Substitutions in a nanobody against aminopyrimidine aminohydrolase

An isoleucine sits in a short loop between two helices, with glutamates shortly before it and a pair of prolines just after. It belongs to our target, aminopyrimidine aminohydrolase from Alphaproteobacteria, and our binder is a nanobody of 125 residues. Every structure and binding verdict here comes from computation, not from experiment.

The target sequence, possibly one domain of the protein: MTFEEHRDTNPEARFTDWLRDGAEPHWTRMTTHRFAHELGAGTLGDAVAARYLVQDYAFVNSFVALLGYAIAYAPSMPSKRQFAQFAAAVTADENDFFLRSFRELAVPEPVWKTPELGPVTRDFIDLLQSAGRSGSYAQALSVLCAAEWSYLTWAKACPPERPRQFWLSEWIELHAIPPFEAFVTWLREETDRVGASVDDETRRVMAANFRRMMELEEAFFDAAYE

The starting nanobody: QVQLQESGGGLVQAGGSLRLSCAASGHGFRFLTIGWFRQAPGKEREFVGAIERFGGGTSYADSVKDRFTISRDNAKNTVYLEMNNLKPEDTAVYYCAAVWNYTGATLLEDEVDYWGQGTQVTVSS

The two are predicted to dock like this:
Amino acid sequence: MTFEEHRDTNPEARFTDWLRDGAEPHWTRMTTHRFAHELGAGTLGDAVAARYLVQDYAFVNSFVALLGYAIAYAPSMPSKRQFAQFAAAVTADENDFFLRSFRELAVPEPVWKTPELGPVTRDFIDLLQSAGRSGSYAQALSVLCAAEWSYLTWAKACPPERPRQFWLSEWIELHAIPPFEAFVTWLREETDRVGASVDDETRRVMAANFRRMMELEEAFFDAAYE
Amino acid sequence: QVQLQESGGGLVQAGGSLRLSCAASGHGFRFLTIGWFRQAPGKEREFVGAIERFGGGTSYADSVKDRFTISRDNAKNTVYLEMNNLKPEDTAVYYCAAVWNYTGATLLEDEVDYWGQGTQVTVSS
Repeated sequence: MTFEEHRDTNPEARFTDWLRDGAEPHWTRMTTHRFAHELGAGTLGDAVAARYLVQDYAFVNSFVALLGYAIAYAPSMPSKRQFAQFAAAVTADENDFFLRSFRELAVPEPVWKTPELGPVTRDFIDLLQSAGRSGSYAQALSVLCAAEWSYLTWAKACPPERPRQFWLSEWIELHAIPPFEAFVTWLREETDRVGASVDDETRRVMAANFRRMMELEEAFFDAAYE
Repeated sequence: QVQLQESGGGLVQAGGSLRLSCAASGHGFRFLTIGWFRQAPGKEREFVGAIERFGGGTSYADSVKDRFTISRDNAKNTVYLEMNNLKPEDTAVYYCAAVWNYTGATLLEDEVDYWGQGTQVTVSS
């Protein structure tokens, strides 16, 4: 079903709601995944956490590169500033979080510095690189929106009492504090705006990217237990 | 929602020392830059110093540089202001301030996201 067909019966529908609906059941499975539950409850095992964090850190460089492409493609200085500010947070706050977590979990430097990539991680990196190199702001938005909105969603659902382990609690907070929520709110609005202005072919690519991201996000959480 | 509570104020003789604490409740303390402001009677509130998130760099107003030290304990969600060689002109209400977005410049009052209620410091001659 195209977005236009969807809007014919849902005239107030947001484009990003249509993207999320087209990514079910992977959206719900990811945002209510046992990984997120155990993380929020403080019961996620150290080995599972370490495996997840090593793989997640492995694609951070590609994710920052995608933010660089989003800056380049963004149509205005205010839009560029949103991505630049987020990139500053990822390269400072989030990077520091990873390094401290590896130290506390006793992950040897070679393991996180030159990691062996899992197959889901490779597919993630491929999608980030494809969206970034596409020359399309719409494609970059579709991937970024899926990643960050799904992370905001599970992080906001975590219990208000945080785990004692900082590598659990700070991961929740990175994806739930007001600056991150504000960025995701803006990112959804920007994706809605662009989705309304592009042709049906571009919308279809955005939907395929969003759905593929959600499949990968679910699989990424699964892989932490393997 | 973050809440800030200052403590440790009081009366001290000139040349003495005092340590203020700012305890934060709520989520995200590690991602906040925490600063101190002060307001003397009849004056505008002024910046004293700040400590960046993750135990990053510190900055200080020229009037307190080399006498005041800011530190943070992320495990206790607390920031400290160590005040040494106190002078009568340091007499003020001291406010803890927190900000999410830090530019690396002197922290401006309109940038502050959360304020504490203040603690009185009085330096007698």

Numbering runs sequentially along each chain rather than following an antibody scheme. Each trial alters the best design so far, called the baseline, and is compared with it.

Q: In the binder's CDR1, Phe31 rests against the target's Asp93, Glu170, Glu173, Leu174 and Ile177. How does Phe31Arg change affinity?

A: It probably lowers it greatly, and the baseline stays. The variant has no reliable modelled position on the target. Arginine may seem a natural partner for those acids, but Leu174, Ile177 and the glutamates' carbon stems offer a nonpolar surface that likely suits a ring better.

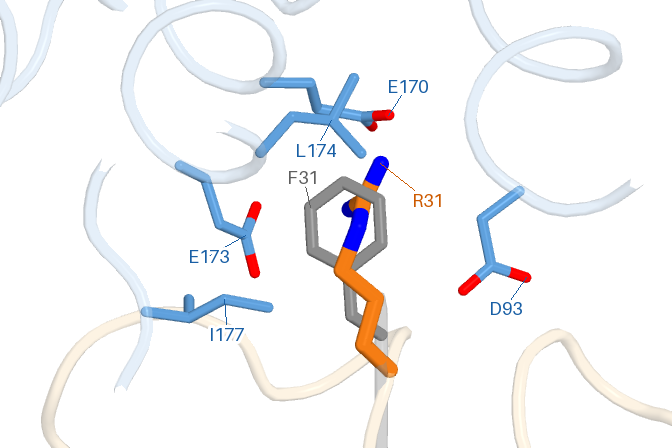
Phe31Arg near the target's Asp93, Glu170, Glu173, Leu174 and Ile177, with the old side chain gray, the new one orange and target residues blue. Here and below, any dashes link polar atoms that lie close in one sampled model; the discussion ignores those that don't recur across predictions.

Q: The binder's Gly28, in CDR1, grazes the target's Glu173 and Ile177, while its Phe54, in CDR2, lies against Asp93 and Asp96. Is a variant with Gly28Asp and Phe54Val worth synthesizing for tighter binding?

A: No, it is predicted to bind far worse, and we keep the baseline. No convincing complex emerges. Aspartate could crowd and repel Glu173, and valine covers less surface than phenylalanine, but we cannot divide the blame.

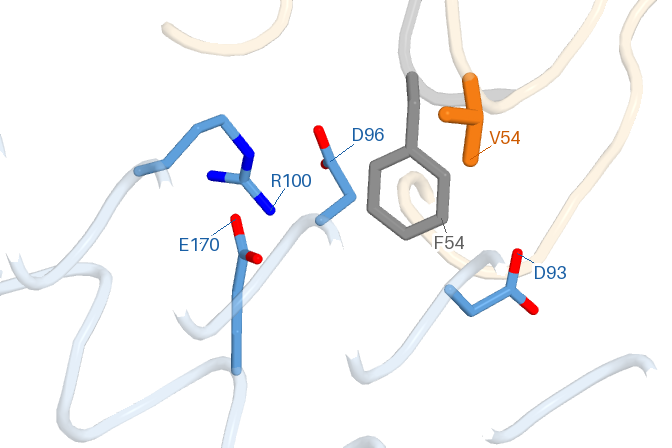
Phe54Val, with the variant laid onto the earlier design's pose, near the target's Asp93, Asp96, Arg100 and Glu170.

Q: Arg53, in the binder's CDR2, forms a salt bridge with the target's Asp93. Say we engineer in Arg53Tyr: gain, loss, or no real change?

A: No real change is predicted, so the baseline stands. Tyrosine lies against Asp93 and hydrogen bonds to it. The binder's Arg30 gains a salt bridge to Asp96, and its Phe54 trades contact with Asp93 for Ala92. A neutral hydrogen bond donor apparently serves about as well as a charge here, though those shifts may compensate.

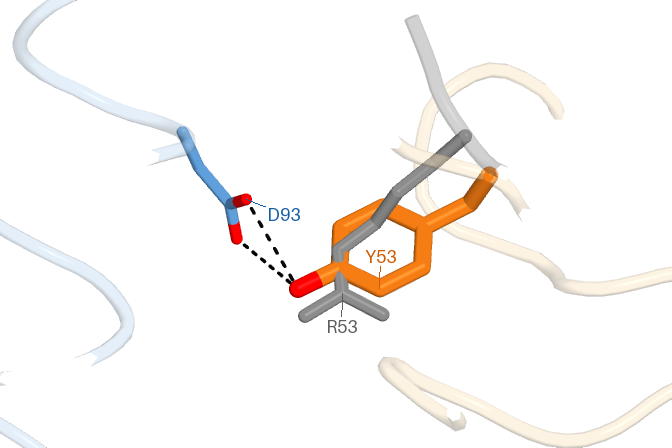
Arg53Tyr beside the target's Asp93.

Q: Thr103, in the binder's CDR3, has no lasting contact with the target. Is there any binding benefit from Thr103Gly?

A: Yes, a predicted benefit, and this becomes the baseline. Glycine only brushes the target's Ala88 and Ala89, but the binder's neighboring Tyr102 now settles against Ala89 and Pro179. Losing the side chain probably gives the loop room or flexibility to approach the target.

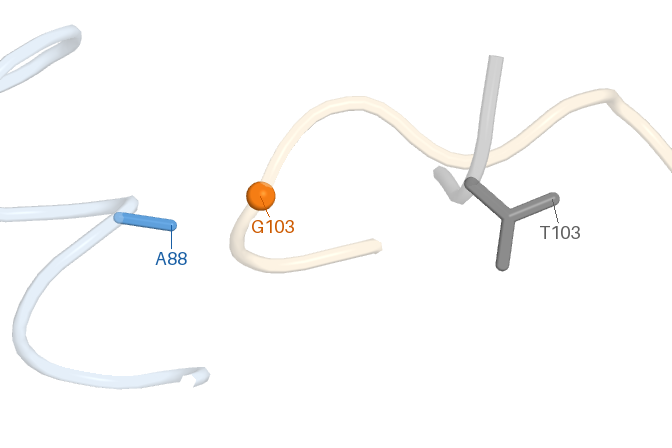
Thr103Gly, with the old binder laid onto the new pose, beside the target's Ala88.

Q: The binder's Arg53 still pairs with the target's Asp93, and its Phe54 now touches Asp93, Asp96 and Arg100. Do Arg53His and Phe54Asn together leave binding better or worse than the baseline?

A: Better, by prediction, and both are carried forward. His53 sits against Asp93 and hydrogen bonds to it, while Asn54 merely skims Asp96. Compact polar residues may suit this charged patch better than a long arginine and a greasy ring, but neither substitution can claim the credit alone.

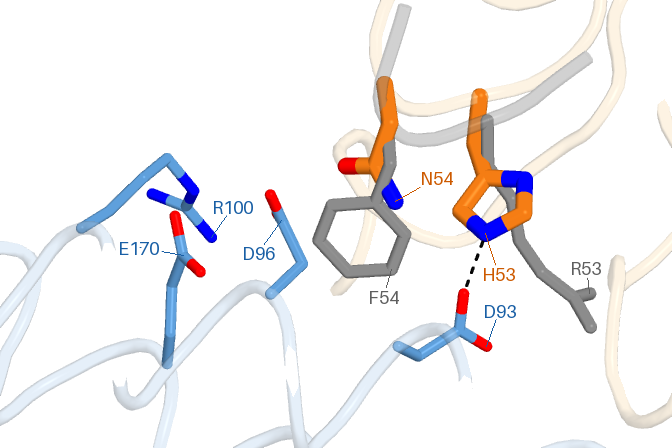
Arg53His and Phe54Asn near the target's Asp93, Asp96, Arg100 and Glu170.

Q: Tyr102, in the binder's CDR3, nestles among the target's Ala89, Ile177, Pro179 and Phe180. What does Tyr102Ser do to affinity?

A: It probably lowers it, so we retain the baseline. Serine makes no sustained contact, and the binder's Arg30 also stops leaning on Glu170. Serine keeps a hydroxyl but discards the ring, which suggests that the ring is what this nonpolar patch favors.

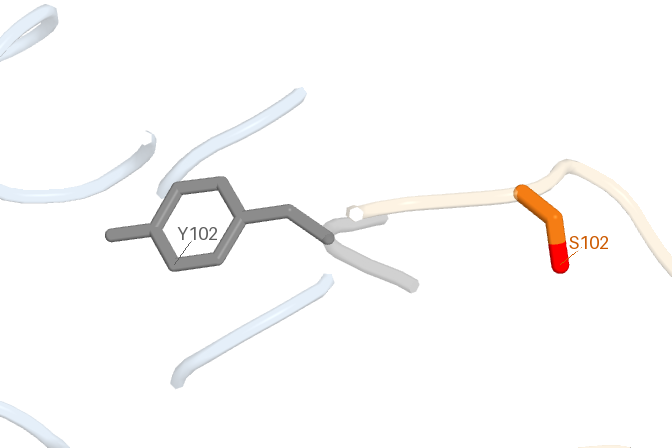
Tyr102Ser, with the old binder laid onto the new pose and no target residue close enough to be drawn.

Q: Also in CDR3, the binder's Trp100 covers the target's Ile177, Pro178 and Pro179, next to where Tyr102 meets Ala89 and Phe180. Would Trp100Phe with Tyr102Phe be worth making?

A: No, predicted binding is far worse, and the baseline holds. Phe100 touches the same residues as tryptophan did. Phe102 keeps Ala89, Pro179 and Phe180, and exchanges Ile177 for Phe86. These contacts do not explain so large a drop, and this trial alone cannot say which substitution causes it.

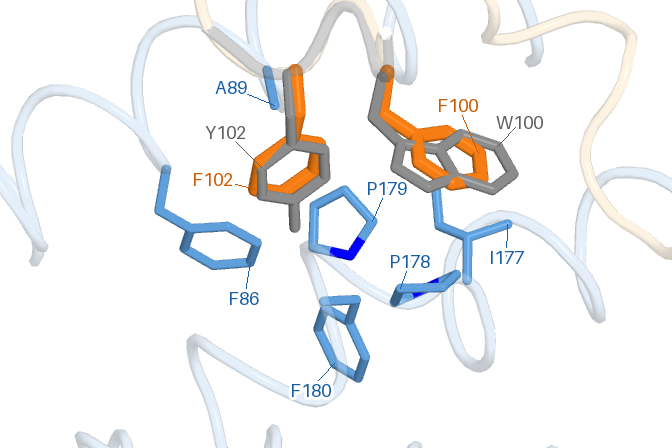
Trp100Phe and Tyr102Phe among the target's Phe86, Ala89, Ile177, Pro178, Pro179 and Phe180.

Q: Suppose we change only the binder's Trp100, which spans the target's Ile177, Pro178 and Pro179. Is Trp100Leu a gain, a loss, or neither?

A: A large predicted loss, leaving the baseline as it is. The variant cannot be placed on the target with confidence. Proline rings stack well against aromatic faces, so being hydrophobic is probably not enough: leucine lacks tryptophan's broad, flat surface.

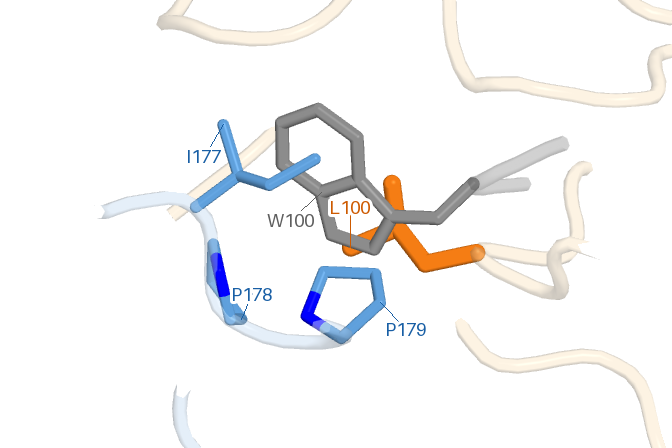
Trp100Leu at the target's Ile177, Pro178 and Pro179.

Q: In the baseline, the binder's Phe31 sits against the target's Glu170, Glu173, Leu174 and Ile177. Does Phe31Gly bring any benefit?

A: None. It is a severe predicted liability, and the baseline remains. No trustworthy bound arrangement is found. With arginine and glycine both faring badly, the likeliest common cause is the loss of the ring's nonpolar contact.

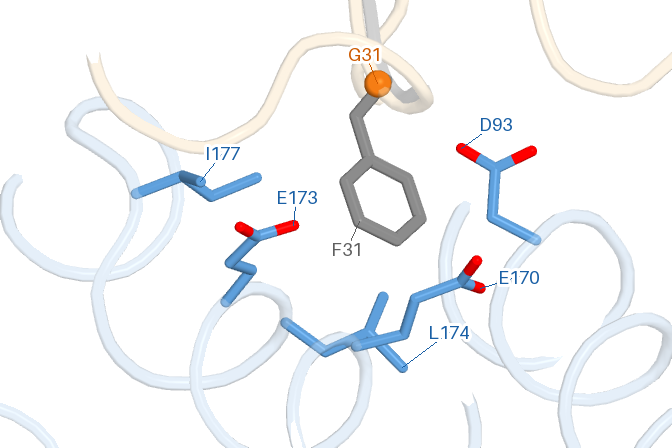
Phe31Gly near the target's Asp93, Glu170, Glu173, Leu174 and Ile177.

Q: The binder's Tyr102 still contacts the target's Ala89, Ile177, Pro179 and Phe180. Does Tyr102Phe by itself leave binding better or worse?

A: Better in the prediction, giving us a new baseline. The ring leaves Ile177, keeps its other partners, and reaches Gln85, Phe86 and Phe183. Without a hydroxyl that is costly to bury, it can probably sit deeper among the target's phenylalanines. This also points to Trp100Phe as the source of the earlier pair's large drop.

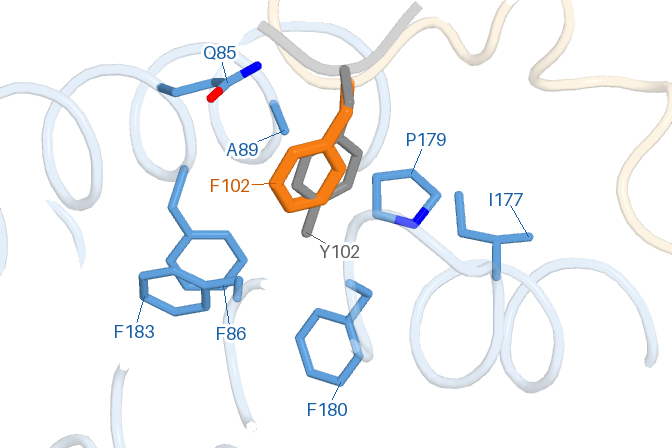
Tyr102Phe among the target's Gln85, Phe86, Ala89, Ile177, Pro179, Phe180 and Phe183.

Q: The binder's His53 hydrogen bonds to the target's Asp93, and its Phe102 touches Gln85, Phe86, Ala89, Pro179, Phe180 and Phe183. How do His53Arg and Phe102Trp together change affinity?

A: They probably lower it, and neither is kept. Arg53 restores the salt bridge to Asp93, and the binder's Phe31 regains contact with that aspartate. Trp102 keeps the old partners except Phe183. Tryptophan may be too bulky to sit as deeply, or arginine may suit Asp93 less well than histidine; the trial does not separate the two.

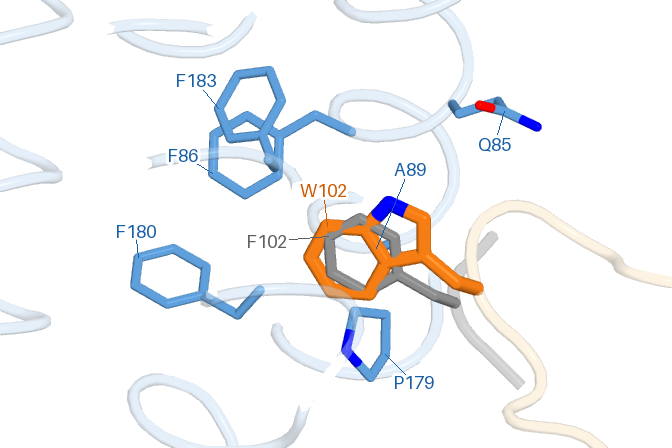
Phe102Trp among the target's Gln85, Phe86, Ala89, Pro179, Phe180 and Phe183.

Q: The binder's Gly103 lightly touches the target's Gln85, Ala88, Ala89 and Asp93. If we want tighter binding, is Gly103Arg worth synthesizing?

A: No, it is expected to bind far worse, so glycine stays. The new arginine lies near the target's Arg81, positive beside positive, and the binder's Phe102 loses Phe86, Phe180 and Phe183. Bulk and repulsion probably pull the ring from its seat, which fits the earlier gain on removing threonine.

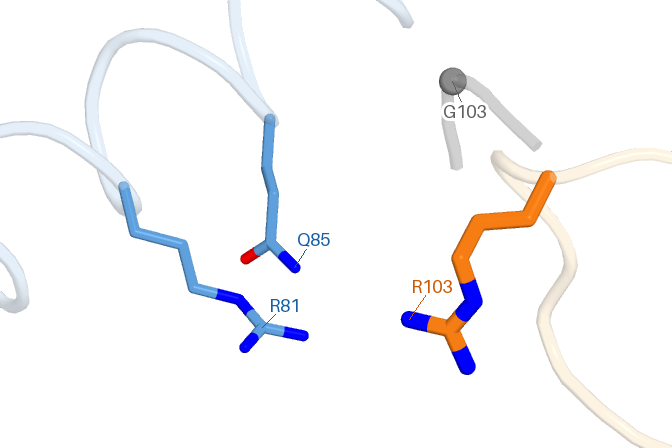
Gly103Arg, with the old binder laid onto the new pose, near the target's Arg81 and Gln85.

Q: The binder's Phe31 meets the target's Glu170, Glu173, Leu174 and Ile177, and its Trp100 meets Ile177, Pro178 and Pro179. Say we introduce Phe31His and Trp100Leu: gain, loss, or no real change?

A: A large computed loss, with no credible docked structure, and the baseline is unchanged. Trp100Leu alone was already very damaging in an earlier baseline, so it could account for this. Histidine is more polar than phenylalanine and may add to the harm, but we cannot tell.

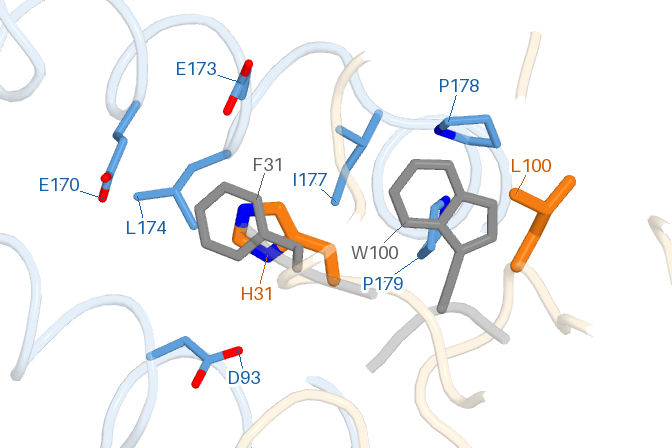
Phe31His and Trp100Leu near the target's Asp93, Glu170, Glu173, Leu174, Ile177, Pro178 and Pro179.

Q: His27, in the binder's CDR1, hydrogen bonds to the backbone of the target's Pro160 and touches Pro160, Arg162 and Glu173. Is there any benefit from His27Asn?

A: Yes, a predicted benefit, and the substitution joins the baseline. Asparagine keeps the hydrogen bond and the contact with Arg162, but no longer presses against Pro160 or Glu173. The binder's Gly28 backbone hydrogen bonds to Glu173 in this design. The smaller side chain may let CDR1 settle more comfortably, though the contacts do not establish that.

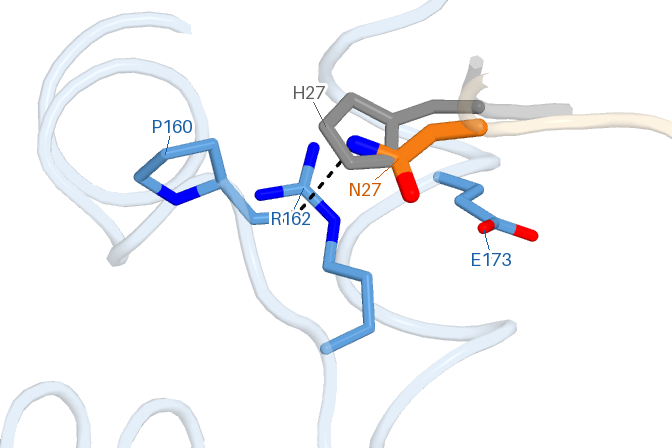
His27Asn near the target's Pro160, Arg162 and Glu173.

That design is the best overall. It carries His27Asn, Arg53His, Phe54Asn, Tyr102Phe and Thr103Gly, has a confidently modelled interface, and is predicted to bind far better than the starting nanobody.

Its sequence: QVQLQESGGGLVQAGGSLRLSCAASGNGFRFLTIGWFRQAPGKEREFVGAIEHNGGGTSYADSVKDRFTISRDNAKNTVYLEMNNLKPEDTAVYYCAAVWNFGGATLLEDEVDYWGQGTQVTVSS

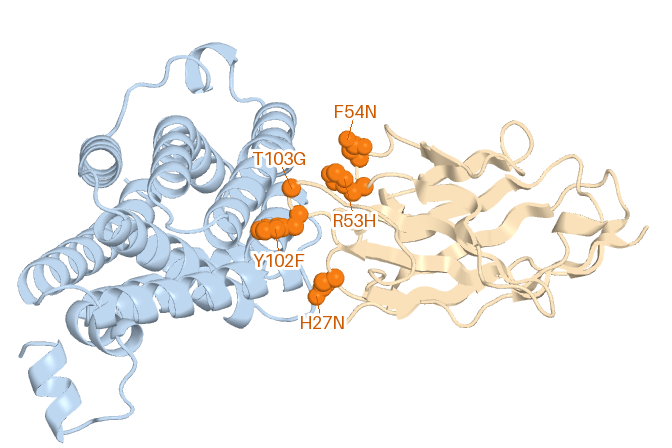
The whole final complex, with the target pale blue, the binder pale orange and the side chains that differ from the start as orange spheres.

So what does this target want? The predictions favor aromatic residues at the center of the binder's interface: Phe31 against the target's Leu174, Ile177 and nearby glutamates, Trp100 across Ile177, Pro178 and Pro179, and Phe102 among Phe86, Phe180 and Phe183, with its backbone hydrogen bonded to Gln85. Glycine at 103 seems to let that last ring seat itself.

Around these, the predictions favor compact polar residues: Asn27 bonding to the target's Pro160 backbone, and His53 bonding to Asp93, with Asn54 alongside. The binder's Gly28 bonds to Glu173 and its Arg30 forms salt bridges with Asp96 and Glu170, though neither is tested alone. The predictions argue against removing the rings at 31 and 102, shrinking Trp100, putting bulk or positive charge at 103, and assuming that an arginine will help simply because the target has acids nearby.